Biochemist: A tryptophan stands out at this site, on a helix of the target, a helix-turn-helix XRE transcriptional regulator from Caudoviricetes. The binder is an antibody Fv, numbered sequentially along each chain.

The target: MRYESNGLNVRVRRMMQATGITQMDLAERAGMTQGGIGHIVTGRTKMVGAEVIFKLADALECDAKWLATGEE

The starting antibody: VH: QVQLVQSGSELKKPGASVRISCKASGYTFTSHFINWVRQAPGQGLEWMGWISPSVGATTYAQAFTGRFVFSLDTSVNTAYLQINSLEAGDTAVYYCARLATDESDALDYWGQGTLVTVSS VL: QSALTQPPSASGSPGQSVTISCTGTSSGGGRYKYISWYQQHPGSAPKLIIYENSKRPSGVPDRFSGSKSGNTASLTVSGLQAEDEADYYCSSVGSNAKNVFGGGTKLTVL

Predicted starting complex, target first:
């Protein structure tokens, strides 16, 4: 299942700011490249997989559903 | 130079709706989240949620996930708060506030507030 | 998510220093990393006076200072003046990018 990335970029940026995690550290924790995180943060990546959402949410210490959709 | 100017006070009956506007100037509107904050008479500040003007994404505090709707019109640099099915407990001053960009969680500029009074 | 706890009131005489605490409790084991402080005079909108624990926006006097140690942030108002009589709120961001305000502290200048 894939999630549309509309709003994902802003929610990821907000959690990075709240936690103080950098793109480099987020990439390491999520098992992604720094470039891959960059494409998500800027909104260049339009679609992401569920595995990506769960990895990001775990690293950012937030709910995966909220991160993916903006809803709890 | 940065300004957030809100629409005027409202007197409403229970069950009605109200829409509060928050017009931004002096900065790039799409670069800063707009937050909404409620303050009931004699009470503290209560964060309601934010909306991102760049993509329209929203996050609401739990208490505000139903009757409260954030929206935007970027052609006139304006954010809106709509409150549906007004209740007496919605009587409060409603503020819009701008989230500072970059590395801050700070609400650096605030609108003057809009008093909504709900009376039967 | 956890609330931010402030004392309901604080007071001091002109020229003295007053410190207002803001203590977070976290659910899920996290801590609030960054605290902001807002000043609100009666009838007016809040004004940002401290962000990122200790930074002052342009135009805020340096007699306002902030610090944070562990889960407790502190706002200190030194050289207390009559116009400092106001309500003060701390704020932070928690899980799912949700802000929280402390309950507020009414500062009285005696």
């Amino acid at each position: 299942m894939r999630y549309e990335s509309n709003g994902l970029n802003v929610r990821v940026r907000r959690m990075m700011q709240a936690t103080g995690i950098t793109q480099m550290d987020l990439a390491e924790r999520a098992g992604m490249t720094q470039g891959g995180i960059g494409h998500i943060v800027t909104g260049r990546t339009k679609m992401v997989g569920a595995e990506v959402i769960f990895k990001l949410a775990d690293a950012l210490e937030c709910d995966a559903k909220w991160l993916a959709t903006g809803e709890e | 130079q940065v300004q957030l100017v809100q629409s005027g006070s409202e007197l409403k009956k229970p069950g009605a709706s109200v829409r509060i506007s928050c017009k931004a100037s002096g900065y790039t509107f799409t670069s800063h989240f707009i937050n909404w904050v409620r303050q009931a008479p004699g009470q503290g500040l209560e964060w309601m949620g934010w909306i991102s003007p760049s993509v329209g994404a929203t996050t609401y505090a739990q208490a505000f996930t139903g009757r409260f709707v954030f929206s935007l019109d970027t052609s006139v640099n304006t954010a809106y708060l709509q409150i549906n099915s007004l209740e007496a407990g919605d009587t409060a001053v409603y503020y819009c506030a701008r989230l500072a960009t970059d590395e801050s969680d700070a609400l650096d500029y605030w609108g003057q507030g809009t008093l909504v009074t709900v009376s039967s | 998510q956890s609330a931010l706890t402030q004392p309901p009131s604080a007071s001091g005489s002109p020229g003295q220093s007053v410190t207002i605490s803001c203590t977070g409790t976290s659910s899920g084991g996290g801590r609030y990393k960054y605290i902001s402080w807002y000043q609100q005079h009666p009838g007016s909108a809040p004004k940002l006076i401290i962000y990122e624990n200790s930074k002052r926006p342009s135009g805020v006097p340096d007699r306002f200072s902030g610090s944070k140690s562990g889960n407790t942030a502190s706002l200190t108002v030194s050289g207390l003046q009559a116009e400092d009589e106001a309500d003060y709120y701390c704020s932070s961001v928690g899980s799912n990018a949700k802000n929280v305000f402390g309950g507020g502290t009414k500062l009285t200048v005696l």

How do they meet?

Structural biologist: All structures and changes in binding here are predictions, not measurements. The tryptophan, Trp66, hydrogen-bonds to heavy Thr59 and lies against light Asn96 and Ala97. The target's Val10 and Arg14 face the heavy chain, while its Asp63 and Glu72 face the light. This design is our first baseline.

Biochemist: What happens with heavy D105E, light V93M and light N96Y together?

Structural biologist: The mutant ranks far worse. In the baseline, heavy Asp105 forms a salt bridge with the target's Arg14, light Val93 rests on its Ala18, and light Asn96 hydrogen-bonds to its Asp63 and Glu72. All three replacements are larger and may crowd the interface, but no reliable pose emerges to show which matters.

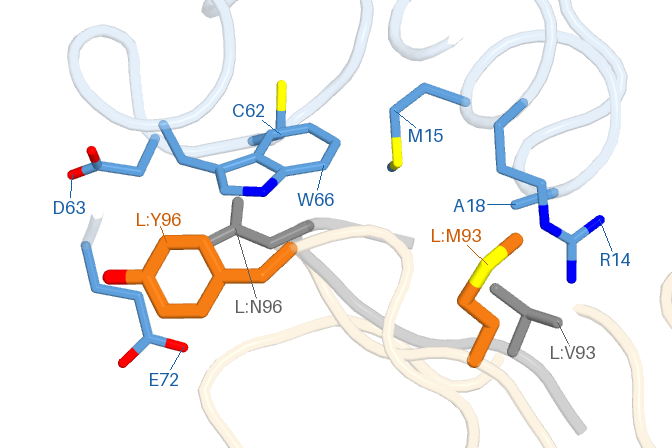
Light N96Y and V93M near the target's Ala18, Asp63, Trp66 and Glu72, with old side chains gray, new ones orange and target residues blue. Throughout, dashed lines are the polar contacts of just the one model drawn; the discussion ignores those that don't recur across predictions.

Biochemist: How about heavy V55I, A57S and S104V?

Structural biologist: That combination is predicted to be strongly deleterious. Heavy Val55 sits against the target's Val10, while heavy Ala57 and Ser104 only graze the surface. The mutant cannot be placed with confidence, so the contacts don't explain the loss.

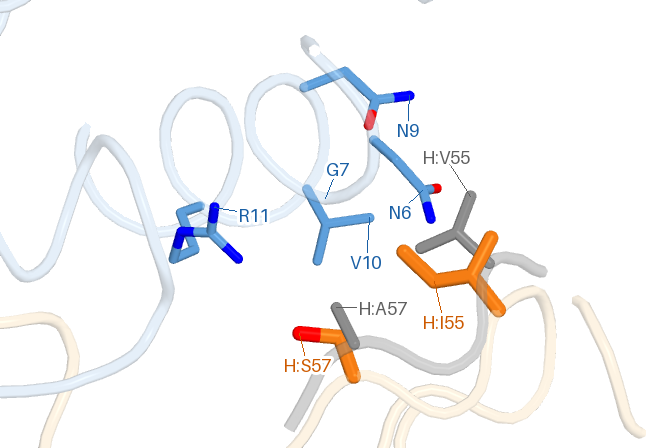
Heavy V55I and A57S beside the target's Gly7, Val10 and Arg11.

Biochemist: And light N96I alone?

Structural biologist: It ranks far worse, with no trustworthy pose. This CDR-L3 asparagine bonds to the backbone of the target's Asp63 and to the side chains of Asp63 and Glu72. Isoleucine is similar in size, but its side chain cannot donate hydrogen bonds, so it probably leaves those acidic groups without a partner.

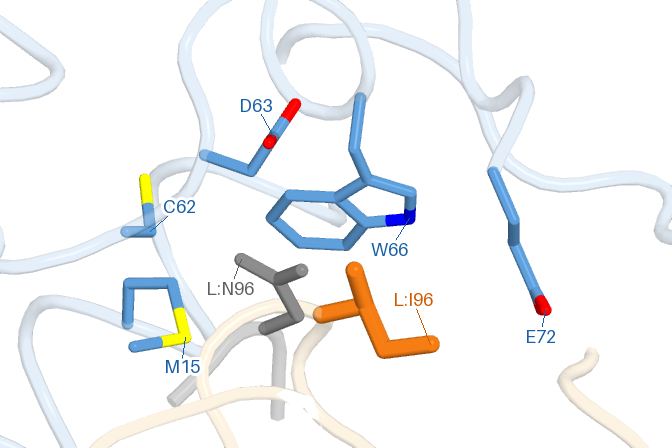
Light N96I with the target's Asp63, Trp66 and Glu72.

Biochemist: What does heavy S104T do?

Structural biologist: It is predicted to be beneficial, and the mutant becomes the baseline. The serine in CDR-H3 just brushes the target's Gln17, whereas the threonine makes a backbone hydrogen bond to its Arg14. The added methyl cannot make that bond itself, so I infer that it helps position the loop.

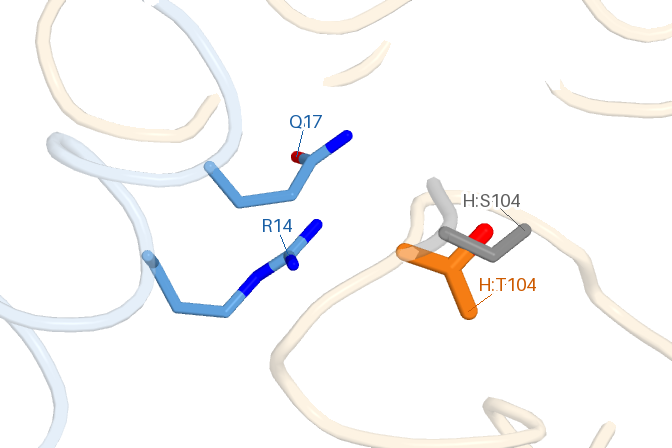
Heavy S104T near the target's Arg14 and Gln17.

Biochemist: With that in place, what about heavy V55T?

Structural biologist: This mutant ranks far worse. Threonine keeps valine's shape but trades a methyl for a hydroxyl, where CDR-H2 meets the target's Val10. That may weaken a hydrophobic contact in this setting, though the pose is too uncertain to tell.

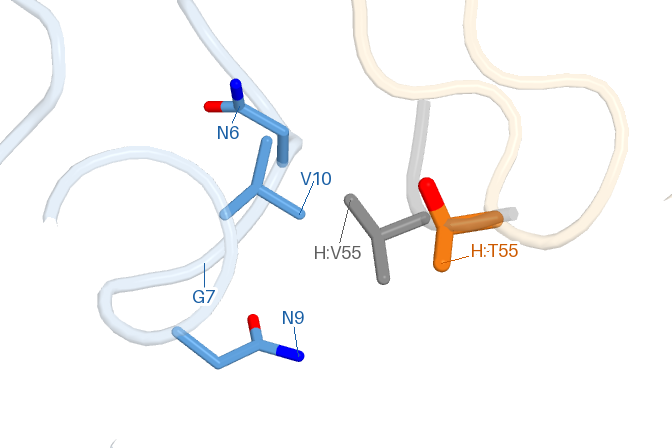
Heavy V55T beside the target's Gly7 and Val10.

Biochemist: Suppose we combine heavy V55D and D105P.

Structural biologist: The pair is predicted to be strongly deleterious. The antibody shifts, and heavy Asp55 lies against the target's Asn6 instead of Val10. Heavy Asp105, which only skims the target's Arg14 and Gln17 in this baseline, gives way to a proline resting on Gln17. Heavy Thr59 also loses its bond to Trp66. A charge may be unwelcome beside the target's Val10, or proline may reshape CDR-H3.

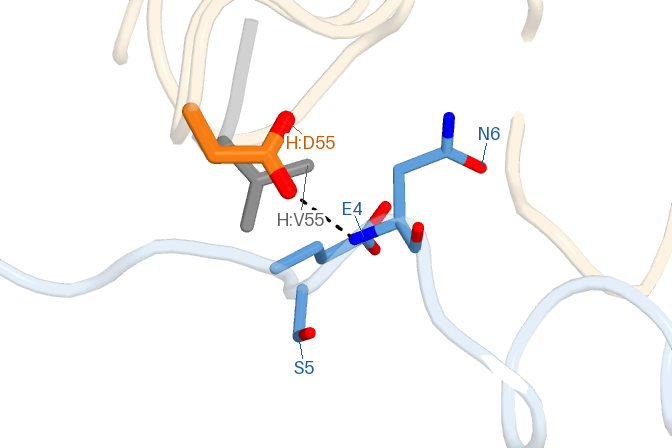
Heavy V55D with the target's Glu4, Ser5 and Asn6, the old binder laid onto the new pose.

Biochemist: What comes of heavy F33I, V55T and E103I?

Structural biologist: The mutant ranks better, and all three swaps carry forward. In CDR-H1, Phe33 contacts the target's Val10 and Arg14, and the smaller isoleucine keeps the Arg14 contact. Heavy Thr55 now nestles against the target's Gly7 and Val10, while heavy position 103 stays marginal. Since V55T alone is deleterious, its effect seems to depend on its companions, but this mutant cannot divide the credit.

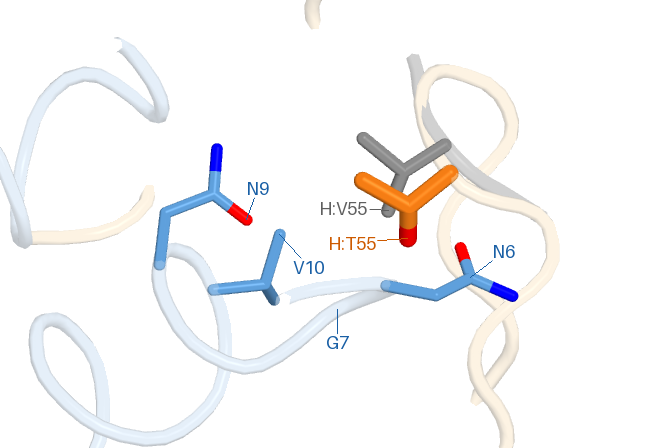
Heavy V55T with the target's Asn6, Gly7, Asn9 and Val10.

Biochemist: How do heavy S54W and L99D fare?

Structural biologist: They rank far worse than the baseline. Heavy Ser54 scarcely reaches the target's Val10, and tryptophan merely grazes its Asn9. Heavy Leu99 lies against the target's Arg14, and aspartate makes a salt bridge there instead. Meanwhile, heavy Asp102 loses its packing on the target's Arg13 and its backbone bond to Arg14. The new charge pair may not repay that disruption, although the bulky tryptophan could also be responsible.

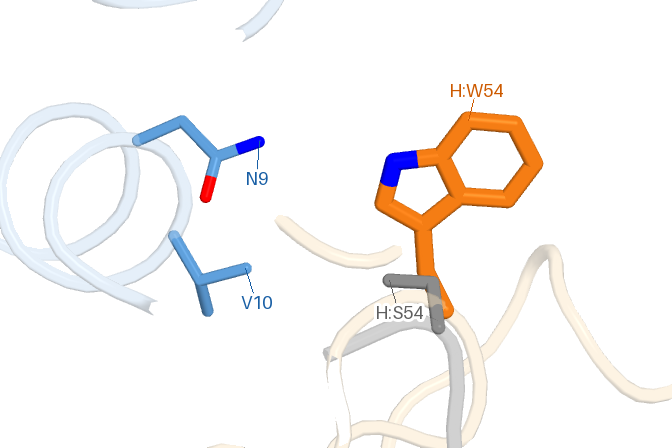
Heavy S54W near the target's Asn9 and Val10.

Biochemist: Take heavy T55D with light R31G and N96G.

Structural biologist: These are predicted to be highly deleterious. Aspartate brings a charge where heavy Thr55 meets the target's Gly7 and Val10. The glycines remove light Arg31, a peripheral contact, and the hydrogen-bonding amide of light Asn96. Losing that amide is a plausible cause, but there is neither a dependable pose nor a way to separate the swaps.

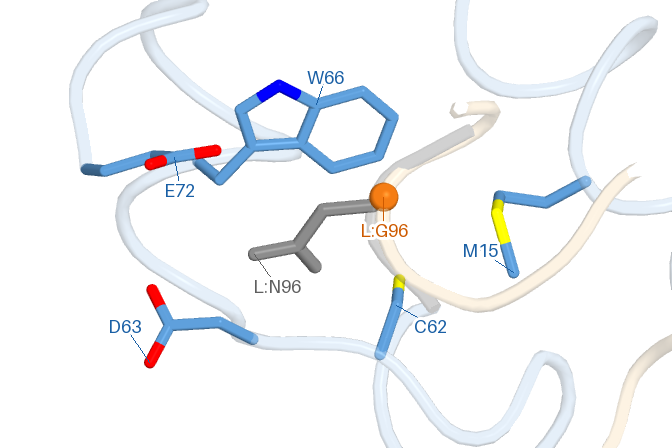
Light N96G with the target's Asp63, Trp66 and Glu72.

Biochemist: And light R31L with N96F?

Structural biologist: That mutant ranks far worse. Light Leu31, like the arginine, makes only glancing contact. Light Phe96 lies against the target's Trp66 and Glu72 but makes none of the asparagine's hydrogen bonds. The bonds from heavy Thr59 to Trp66 and from light Ser95 to the target's Glu61 backbone also disappear. New contacts elsewhere, including a salt bridge from heavy Asp105 to the target's Arg14, apparently don't compensate.

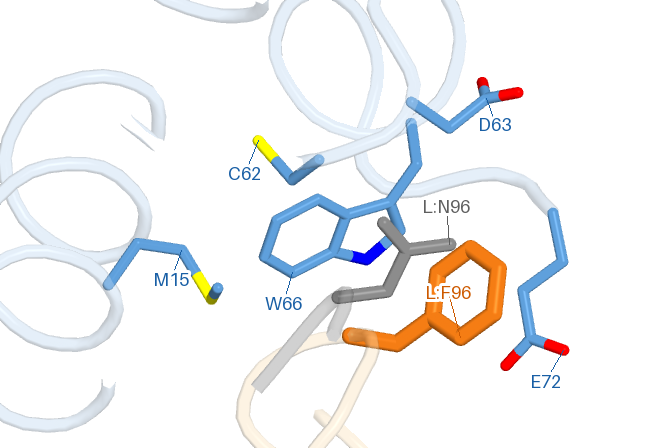
Light N96F beside the target's Asp63, Trp66 and Glu72.

Biochemist: What about heavy A57I with light K33L and G94L?

Structural biologist: The prediction is strongly deleterious. Heavy Ile57 and light Leu33 turn faint contacts into packing on the target's Gly7 and Thr19, respectively, while light Leu94 hardly engages. But heavy Thr59 loses its bond to Trp66, and heavy Asp102 comes off the target's Arg13. I suspect that added bulk at the edges unsettles more useful contacts.

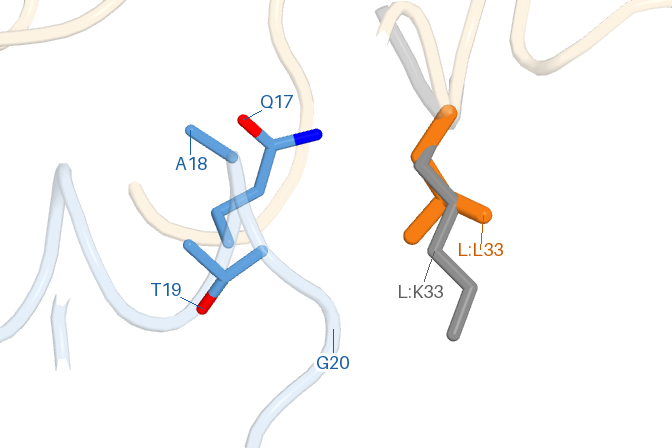
Light K33L near the target's Ala18, Thr19 and Gly20.

Biochemist: How does a mutant with heavy S54H, heavy T59V and light G94K compare?

Structural biologist: It ranks far worse and has no credible pose. Valine lacks the hydroxyl that heavy Thr59 can offer the target's Trp66, while histidine and lysine enlarge two small residues that make little contact. Either the missing bond or crowding could account for it.

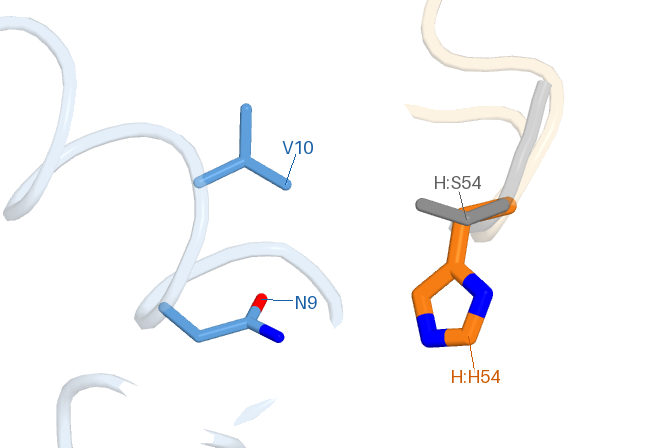
Heavy S54H with the target's Asn9 and Val10, the variant laid onto the earlier design's pose.

Biochemist: What is the effect of heavy A57S and T101S?

Structural biologist: Together they are predicted to be beneficial, and both join the baseline. Heavy Ala57 only brushes the target's Gly7 and Arg11, whereas serine hydrogen-bonds to Arg11 with little added bulk. Heavy position 101 remains at the fringe of the target's Arg14. The new bond is the likelier explanation, though neither swap is isolated, and A57S also appears in the much poorer mutant with heavy V55I and S104V.

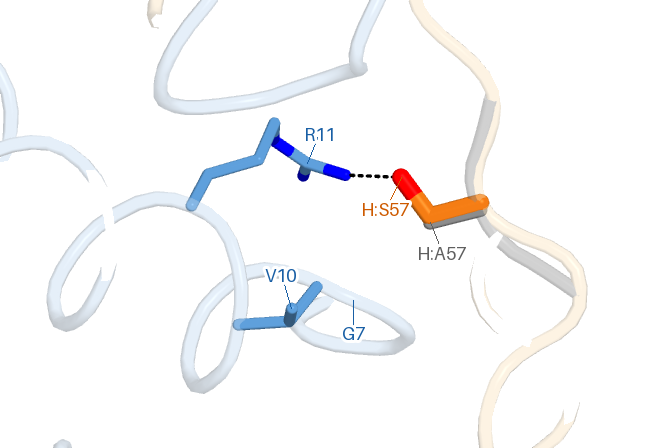
Heavy A57S with the target's Gly7, Val10 and Arg11.

Biochemist: And light N96M on its own?

Structural biologist: It ranks far worse. Like phenylalanine, methionine contacts the target's Trp66 and Glu72 but forfeits the hydrogen bonds to Asp63 and Glu72. Heavy Thr59 and light Ser95 again lose their bonds, and heavy Asp105 again gains its salt bridge. Even a flexible hydrophobic side chain doesn't substitute, which suggests that the amide helps hold the neighboring contacts in place.

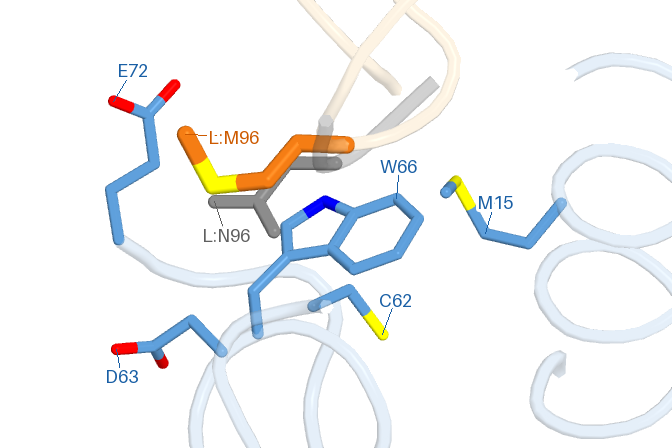
Light N96M with the target's Asp63, Trp66 and Glu72.

Biochemist: What if heavy I33F restores the phenylalanine?

Structural biologist: The reversal is predicted to be strongly deleterious. In this baseline heavy Ile33 fits against the target's Val10 and Arg14, and with phenylalanine no convincing pose is found. This swap isolates the value of isoleucine, but only in this background. Phenylalanine is tolerated with heavy Val55 and fares badly in both mutants that pair it with Thr55, so the two positions may be coupled through the target's Val10.

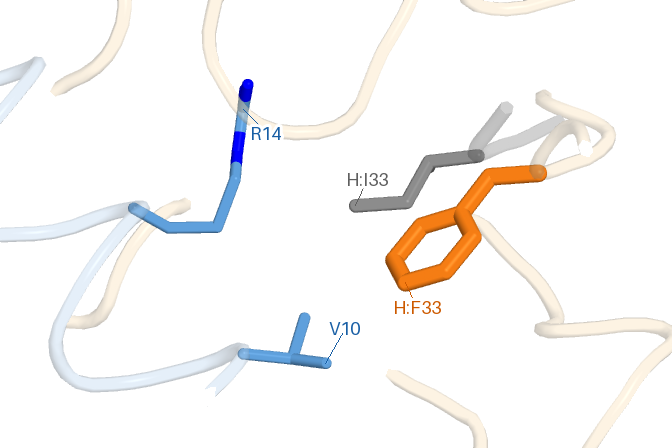
Heavy I33F beside the target's Val10 and Arg14.

Biochemist: Which design comes out best overall?

Structural biologist: The one with heavy F33I, V55T, A57S, T101S, E103I and S104T, and an unchanged light chain. It ranks far better than the start, and its predicted interface is confident.

Its sequence: VH: QVQLVQSGSELKKPGASVRISCKASGYTFTSHIINWVRQAPGQGLEWMGWISPSTGSTTYAQAFTGRFVFSLDTSVNTAYLQINSLEAGDTAVYYCARLASDITDALDYWGQGTLVTVSS VL: QSALTQPPSASGSPGQSVTISCTGTSSGGGRYKYISWYQQHPGSAPKLIIYENSKRPSGVPDRFSGSKSGNTASLTVSGLQAEDEADYYCSSVGSNAKNVFGGGTKLTVL

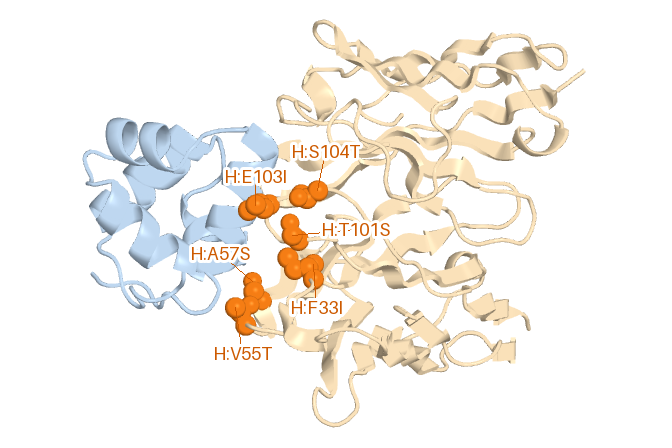
The whole final complex, with the target pale blue, the binder pale orange and the side chains that differ from the start as orange spheres.

Biochemist: So what does this target want from a binder?

Structural biologist: The predictions favor a hydrogen-bonding amide at light 96, facing the target's Asp63 and Glu72, with light Lys98 pairing with Glu72 and heavy Thr59 bonding to Trp66. Light Arg31 and Ser95 engage the target's Glu61.

Along the helix bearing the target's Val10 and Arg14, they favor aliphatic packing from heavy Ile33 and Leu99, with heavy Asp102 forming a salt bridge to the target's Arg13. Small hydroxyl side chains suit the margins: heavy Ser57 toward the target's Arg11, heavy Thr104 in CDR-H3, and heavy Thr55 when Ile33 accompanies it.

Above all, they disfavor a hydrophobic residue at light 96. Mutants with aspartate at heavy 55 or 99, or with bulky residues at heavy 54 or light 94, also rank poorly, although those swaps only appear in combinations. A new contact is seldom predicted to help when it comes at the cost of the hydrogen bonds around the target's Trp66.